Scientist: The target is bacterial phosphotriesterase.

Target sequence: MNDFKFWGWDKKPRTMLRFIKPGDIFCVKLNDKKYIFGRIISKIFFGRVAEIFNYVSSTPEIEVEYIDSSKRMFAPIVLDSYTLFDRKFEKEADWRIIGHQNDYIPTDVDDVYFTFGEGAYCKKVDIWDNKTLISESEAKKLPKLAPQCDFDVKQLLKEYIKLE

Starting minibinder: MIELVKKLAVKYAIKQFKKHGLTKEEGREILKEVFEQLDEQIEESNIDTFTLSNLIDAFFFLIYAIESRIRRALQKKKEKQ

Modelled complex:
């Protein structure tokens, strides 16, 4: 059987938050000519940890070979999954779940951490939602946990691809 | 209690909505969405009893989710001109 199942861009313009799971393949429409793709790595309390593949397409379709060979465009991020995938009544959703990788096991994730909190209450979080109290000085050395909305991701993308 | 945490987040949110010039309707919608998301995440995490740690973590989630929604709302206003 295939390791992947794809239903494409048109079939599921909305996916409820509780159904967004590790191994889900998503597509982001940047404009009429450019699409990017990613994978949900894991669920944590603050959102979904995701990676964006270093691949840009003119269509909302991706071949398995590109997923298998693609490197991350940048370090994994935490998505504001509700605003991206689960907004009710949003007809022109730019972010859609288009497929799922069966039996997905994350790789290259052992050094992925995020931090939240302030002052005496700072924690680091791994992709499995394990949280450890850390000093504020240690927290400053880690990427801040801030769930990323569409605007946040598109700002980051400007460093890696040309947008209109 | 989680309801107290939600009330504290509302106080924070109101100050941020005024600071950024969001309407009452826009602010109400953001809070509704953020609280719905929190409730879903609590169910996903199978939290039966809140610890102090869980409550503080939930507070930070609410703050960050509100901030994310504010950024999204401001960008959409800019696009409409």
């Amino acid at each position: 059987m295939n390791d992947f199942k794809f239903w494409g861009w048109d079939k599921k313009p909305r996916t409820m938050l509780r159904f967004i799971k590790p191994g889900d393949i998503f597509c982001v429409k940047l404009n009429d000519k450019k699409y990017i793709f990613g994978r949900i790595i894991s669920k944590i309390f603050f959102g979904r940890v995701a990676e964006i593949f270093n691949y840009v397409s003119s269509t909302p379709e991706i071949e398995v070979e590109y997923i298998d060979s693609s490197k991350r465009m940048f370090a994994p991020i935490v998505l504001d999954s509700y605003t991206l995938f689960d907004r009710k009544f949003e007809k022109e959703a730019d972010w859609r779940i288009i497929g799922h990788q069966n039996d997905y096991i994350p790789t290259d994730v052992d050094d992925v951490y995020f931090t939240f909190g302030e002052g005496a209450y700072c924690k680091k979080v791994d992709i499995w939602d394990n949280k450890t109290l850390i000093s504020e000085s240690e927290a400053k050395k880690l990427p801040k946990l801030a769930p990323q909305c569409d605007f946040d991701v598109k700002q980051l993308l400007k460093e890696y691809i040309k947008l209109e | 209690m989680i309801e107290l945490v939600k009330k504290l987040a509302v106080k924070y949110a109101i100050k941020q909505f005024k600071k950024h010039g969001l309407t009452k309707e826009e602010g109400r919608e953001i809070l509704k969405e953020v609280f719905e998301q929190l409730d879903e995440q609590i169910e996903e995490s199978n939290i039966d009893t809140f610890t102090l740690s869980n409550l503080i973590d939930a507070f930070f989630f609410l703050i960050y989710a509100i901030e994310s929604r504010i950024r999204r709302a401001l960008q959409k206003k800019k696009e409409k001109q």

All structures and binding changes here are computed by a prediction model, not measured in the lab.

The first round makes binder substitutions L38→M, S68→D and Q75→E. What happens?

Colleague: L38 and Q75 rest against target F45 and F151, respectively, and S68 hydrogen-bonds to target D80. Predicted affinity is much lower, so the starting design remains our template. All three contacts disappear, and D68 only grazes target P147. Placing a carboxylate near target D80 is probably unfavorable, though that effect isn't isolated.

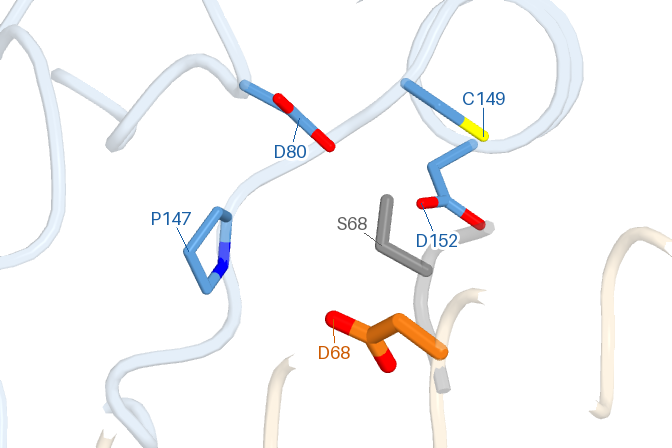
Binder S68→D near target D80 and P147, with the old side chain gray, the new one orange and target residues blue. Only one of the repeated predictions is pictured each time, with dashes for its possible hydrogen bonds; the description keeps to bonds found in a majority of the models.

Scientist: What about F60→M and F61→L, in binder helix 3?

Colleague: F60 touches target F46, F116, G117 and Y121, while F61 meets target F45 and F46. Predicted binding is about the same, and the template stays. Both replacements lose target F46 but still reach aromatic neighbors, suggesting that this patch accepts aliphatic side chains too.

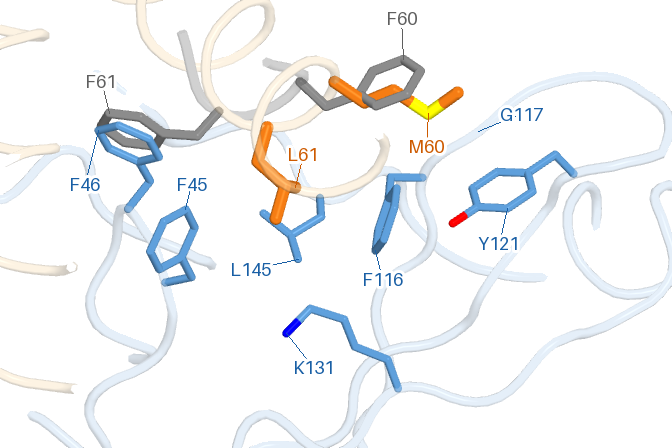
Binder F60→M and F61→L among target F45, F46, F116 and Y121.

Scientist: And E44→S with F61→H?

Colleague: E44, in helix 2, forms salt bridges with target K43 and R48; F61 lies against target F45 and F46. The pair is predicted to impair binding and is dropped. H61 keeps both neighbors, but S44 hardly reaches target K43. Either the lost charge pairing or the more polar ring could be responsible.

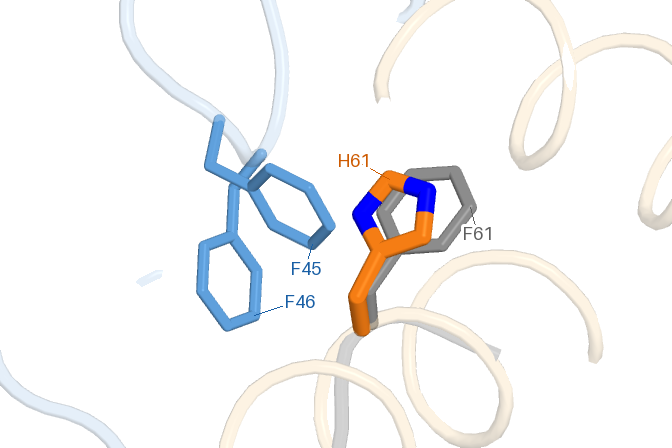
Binder F61→H beside target F45 and F46.

Scientist: How do Q41→R, S45→G and D57→S fare?

Colleague: Q41 hydrogen-bonds to the backbone of target F45, a residue S45 just brushes. D57 pairs with target K123 and hydrogen-bonds to target Y121. The result is level with the template, which stays. R41 preserves the backbone bond, G45 makes no lasting contact and S57 makes only faint ones, so the aspartate's bonds appear dispensable here.

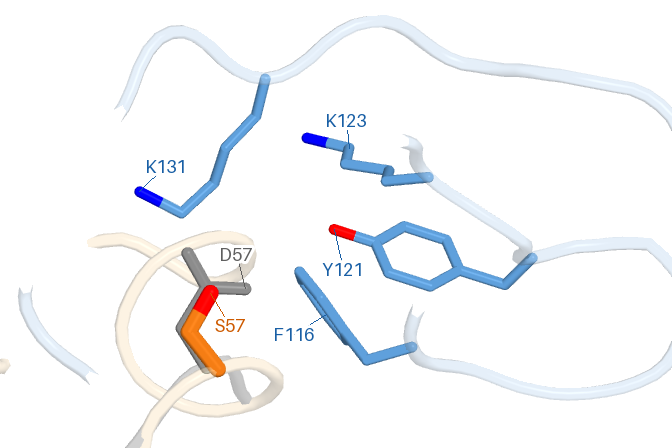
Binder D57→S near target F116, Y121, K123 and K131.

Scientist: Next come I2→L, A65→W and K76→M. Do those positions reach the target?

Colleague: Only K76, which skims target E90. This variant is predicted to bind more tightly and becomes the template. W65, in helix 3, settles against target F46 and P147 and hydrogen-bonds to the F46 backbone. L2 and M76 have no stable partners, so the large indole is the likeliest contributor, though it isn't tested alone.

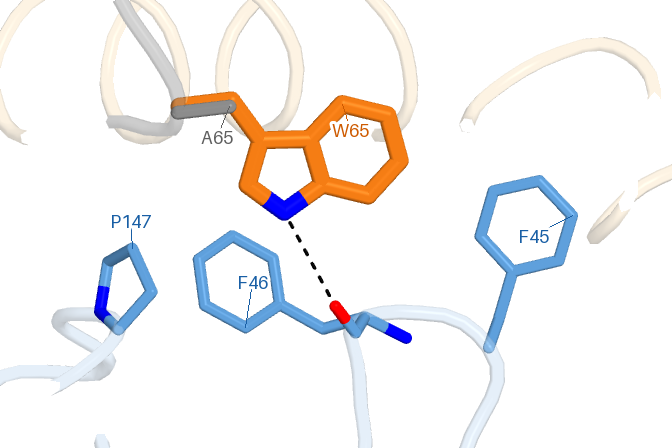
Binder A65→W beside target F45, F46 and P147.

Scientist: What follows from E33→Q, F60→Y and R72→F?

Colleague: E33 touches target Y82 and pairs with target R87. F60 covers target F116 through E118 and Y121, and R72 meets target C149, close to the positive R87. Predicted affinity hardly moves, so none is kept. Q33 loses the salt bridge, Y60 keeps the same neighbors, and F72 contacts target T83, R87 and C149. Gains and losses may cancel.

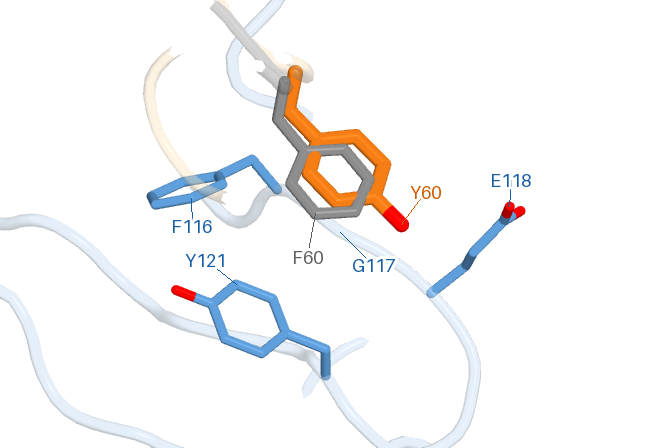
Binder F60→Y against target F116, G117, E118 and Y121.

Scientist: Suppose F60→Y comes with S45→F and Q75→G?

Colleague: F60 sits as before, binder S45 now touches target F45, and Q75 leans on target F151. The combination is superior by the score and becomes the template. Binder F45 spreads over target K43, I44 and F45, while Y60 adds no partners and G75 nearly loses contact. The added packing at binder position 45 plausibly helps, but the three share the credit.

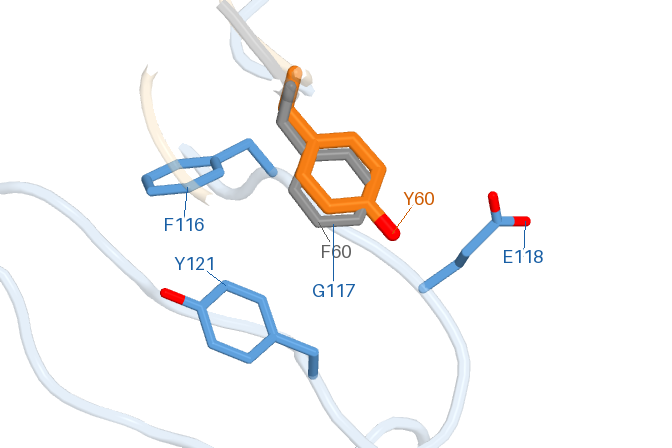
Binder F60→Y with target F116, G117, E118 and Y121.

Scientist: What do R72→F and A73→V do?

Colleague: R72 touches target T83, R87 and C149 and pairs with target E90; A73 has no regular partner. Predicted binding is essentially unchanged, and the template stands. F72 gains target F151, and V73 adds nothing. Extra packing and relief from repulsion by target R87 may offset the lost salt bridge.

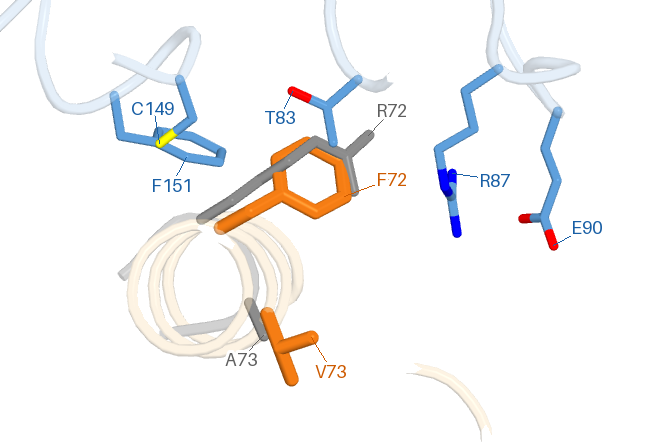
Binder R72→F and A73→V, shown with target T83, R87, E90, C149 and F151.

Scientist: And I42→F with S68→Y?

Colleague: I42 contacts target F45, and S68 hydrogen-bonds to target D80 and the P147 backbone. By the model, this variant is far less likely to bind, so it is discarded. F42 retains its neighbor. Y68 keeps the D80 bond and presses on target P147 through C149, but loses the backbone bond. Binder F61 also loses contacts, so the extra bulk may shift the helix.

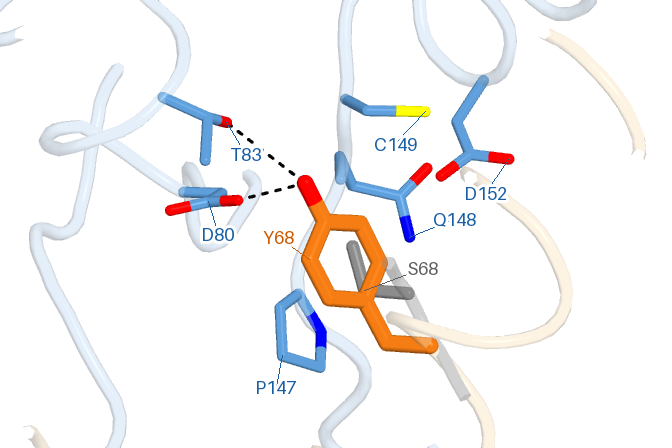
Binder S68→Y near target D80, P147, Q148 and C149.

Scientist: What if K24→E accompanies R72→F and A73→V?

Colleague: K24, in helix 2, lies outside the interface, like A73, while R72 has the partners just described. There is no appreciable predicted change, and the template holds. F72 again reaches target F151. Neither E24 nor V73 engages the target, which probably explains the repeated result.

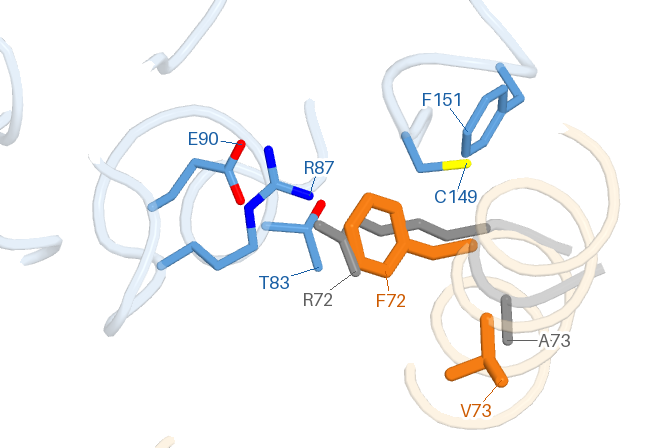
Binder R72→F and A73→V, shown with target R87, E90 and F151.

Scientist: How about Y64→I with R72→F?

Colleague: Y64 contacts target F46, F116, K144 and L145 and hydrogen-bonds to the target's G117 backbone; R72 still pairs with target E90. These substitutions are predicted to improve binding, and both enter the template. I64 gives up the hydrogen bond and nestles among target F46, F116, L145 and P147, while F72 adds target F151. Earlier rounds containing R72→F are neutral, which hints that compact isoleucine suits this nonpolar patch, although the two may cooperate.

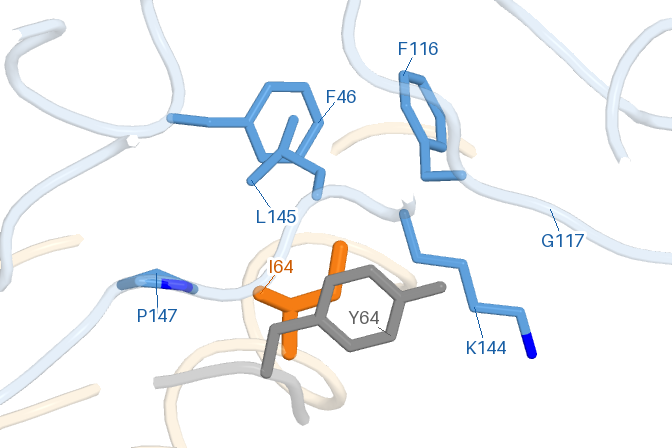
Binder Y64→I among target F46, F116, G117, L145 and P147.

Scientist: What comes of R69→M, R71→Y and E79→D?

Colleague: R69 and R71 form salt bridges with target D80 and D152, respectively. R71 also bonds to the target's P147 backbone, and E79 touches target F151. Predicted affinity falls sharply, so the template is retained. M69 holds only target T83, and Y71 and D79 disengage. Removing the partners of two target aspartates is the likely cost.

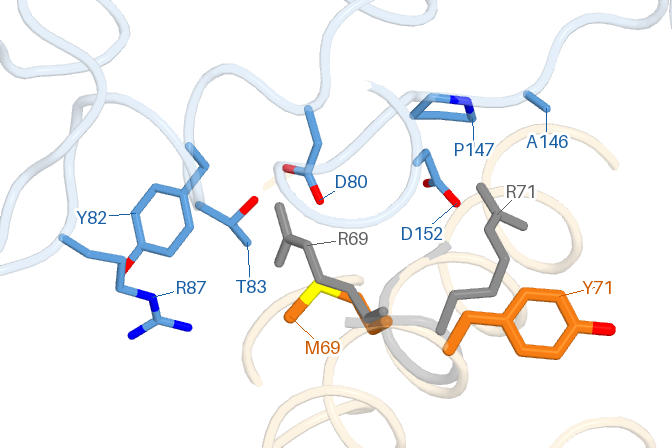
Binder R69→M and R71→Y near target D80, T83, P147 and D152.

Scientist: And E44→L, F61→R and F72→L?

Colleague: E44 pairs with target K43, F61 meets target F45 and F46, and F72 spans target T83, R87, C149 and F151. The variant is inferior by the score and is set aside. L44 loses contact, and L72 keeps only target T83 and C149. R61 bonds to the target's F45 backbone but puts a charge against nonpolar rings. Any of these could contribute.

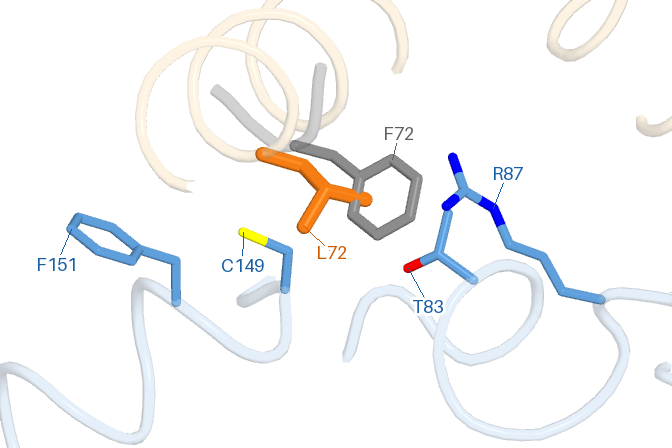
Binder F72→L beside target T83, R87, C149 and F151.

Scientist: Where do Q41→Y, R69→I and K80→R lead?

Colleague: Q41 bonds to the backbone of target I44 and F45, R69 engages target D80 and T83, and K80 grazes target E90. This design is predicted to bind much more weakly and isn't kept. Y41 still touches target F45 but loses the backbone bonds, and I69 and R80 have no steady partners. Hydrophobic bulk seems a poor replacement for those polar links.

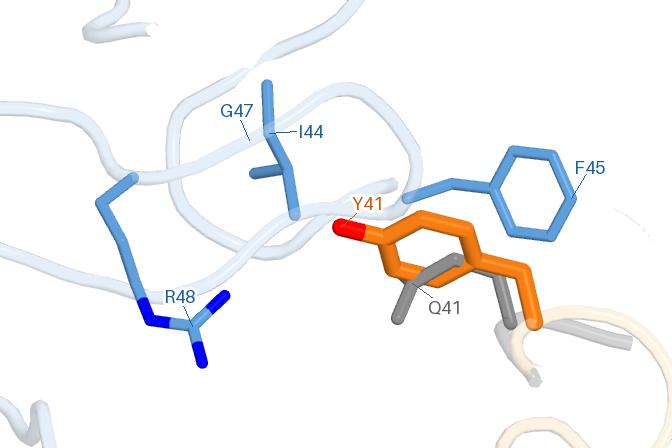
Binder Q41→Y near target I44, F45, G47 and R48.

Scientist: What about Q41→R, D57→R and R69→H?

Colleague: Q41 and R69 start with those same partners, and D57 engages target F116, Y121 and K123. The set is predicted to impair binding greatly, leaving the template in place. R57 pairs with target D129 but approaches the positive target K131, and R41 sits near target R48. H69 keeps a hydrogen bond to target D80 without the salt bridge. Since Q41→R appears in an earlier neutral round, the other two seem likelier causes.

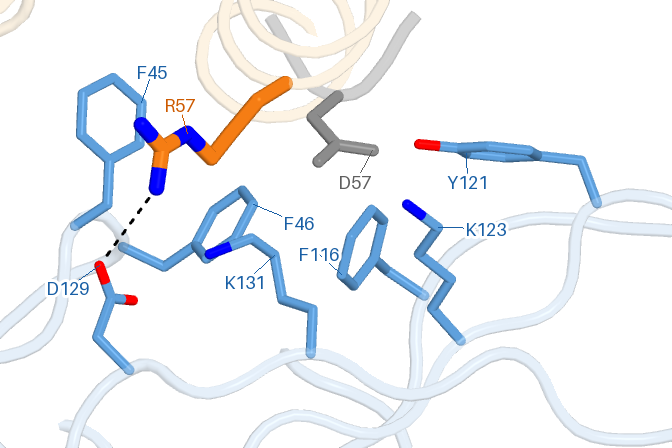
Binder D57→R among target Y121, K123, D129 and K131.

Scientist: How does the binder respond to F45→R and R71→H?

Colleague: Binder F45 rests on target I44, F45 and D129, and R71 links target D152 and the P147 backbone. Predicted affinity is lower, so neither is adopted. R45 gains backbone bonds to target K43 and I44 and a salt bridge with target D129, while H71 only hydrogen-bonds to target D152. Binder Q41 also loses its backbone bonds, so the new links apparently fail to repay the losses.

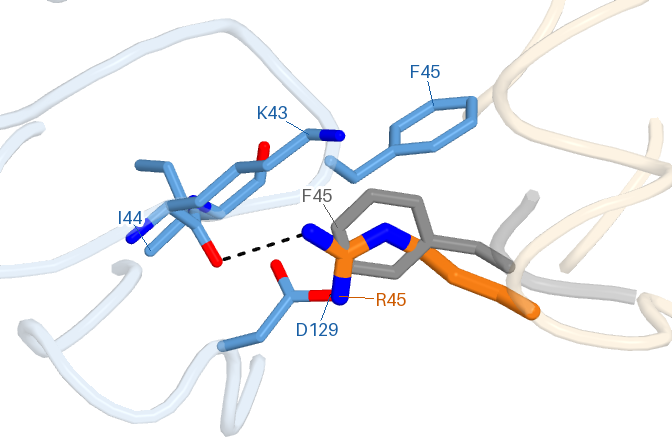
Binder F45→R beside target K43, I44, F45 and D129.

Scientist: And to F45→A, G75→N and K80→N?

Colleague: Binder F45 has that same footing, while G75 and K80 just brush target F151 and E90. By the model, binding is much less likely, and the template stays. N75 reaches target F151, but A45 and N80 make no lasting contact, and binder Q41 and I47 lose interactions with target F45. The binder's phenyl ring may steady this whole region.

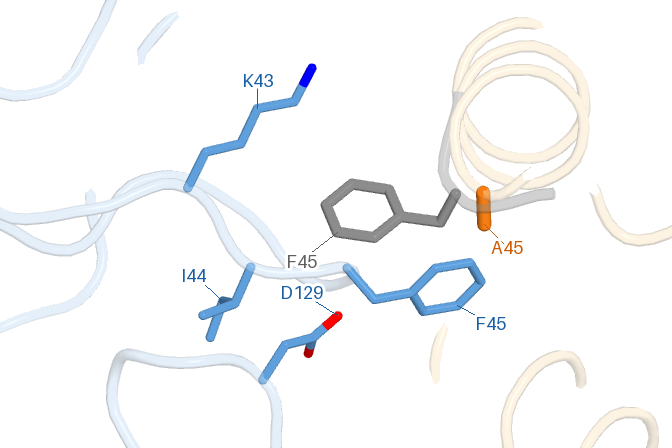
Binder F45→A near target K43, I44, F45 and D129.

Scientist: What happens with binder F45→N, F61→W and I64→E?

Colleague: Binder F45 sits as before, F61 touches target F45 and F46, and I64 contacts target F46, F116, L145 and P147. The variant is far inferior by the score and is dropped. W61 keeps its neighbors and adds a backbone bond, but N45 retains only target F45, and E64 only target L145. Lost packing and a carboxylate in a nonpolar patch are plausible causes.

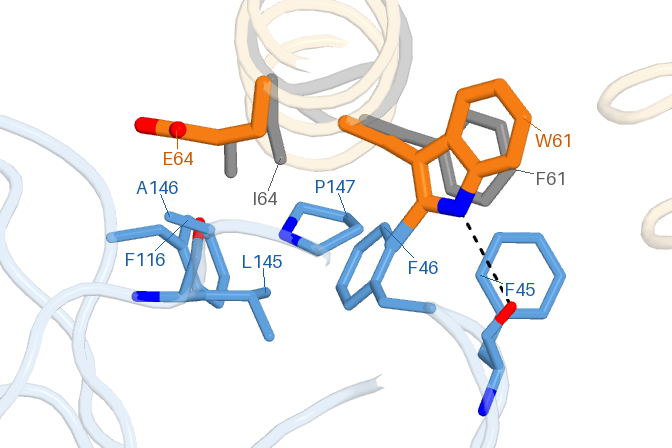
Binder I64→E and F61→W among target F45, F46, F116, L145 and P147.

Scientist: Which design is best overall?

Colleague: The template from round eleven, carrying I2→L, S45→F, F60→Y, Y64→I, A65→W, R72→F, Q75→G and K76→M. Its predicted affinity is far higher than the starting design's, and its interface is modelled with confidence.

Final sequence: MLELVKKLAVKYAIKQFKKHGLTKEEGREILKEVFEQLDEQIEEFNIDTFTLSNLIDAFYFLIIWIESRIRFALGMKKEKQ

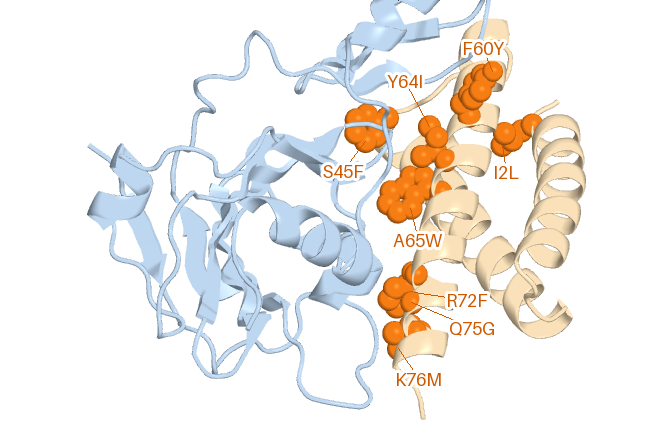
The final complex, with the target pale blue, the binder pale orange and side chains that differ from the start as orange spheres.

Scientist: So what does this target want from a binder?

Colleague: The predictions favor a hydrophobic center: binder F45 over target I44 and F45, a nonpolar residue at binder 61, and binder I64 and W65 around target F46 and P147. Around it, they favor binder Q41 and a small S68 bonding to the target backbone, with binder R69 and R71 pairing with target D80 and D152, and binder E44 with target K43. Binder position 60 tolerates phenylalanine, tyrosine or methionine, and 72 takes phenylalanine or arginine.

Because the substitutions come in groups, individual roles remain inferences. Still, the predictions argue against shrinking binder 45, putting charge at 61 or 64, placing acid or bulk at 68, reversing the charge at 57, or giving up the arginines at 69 and 71.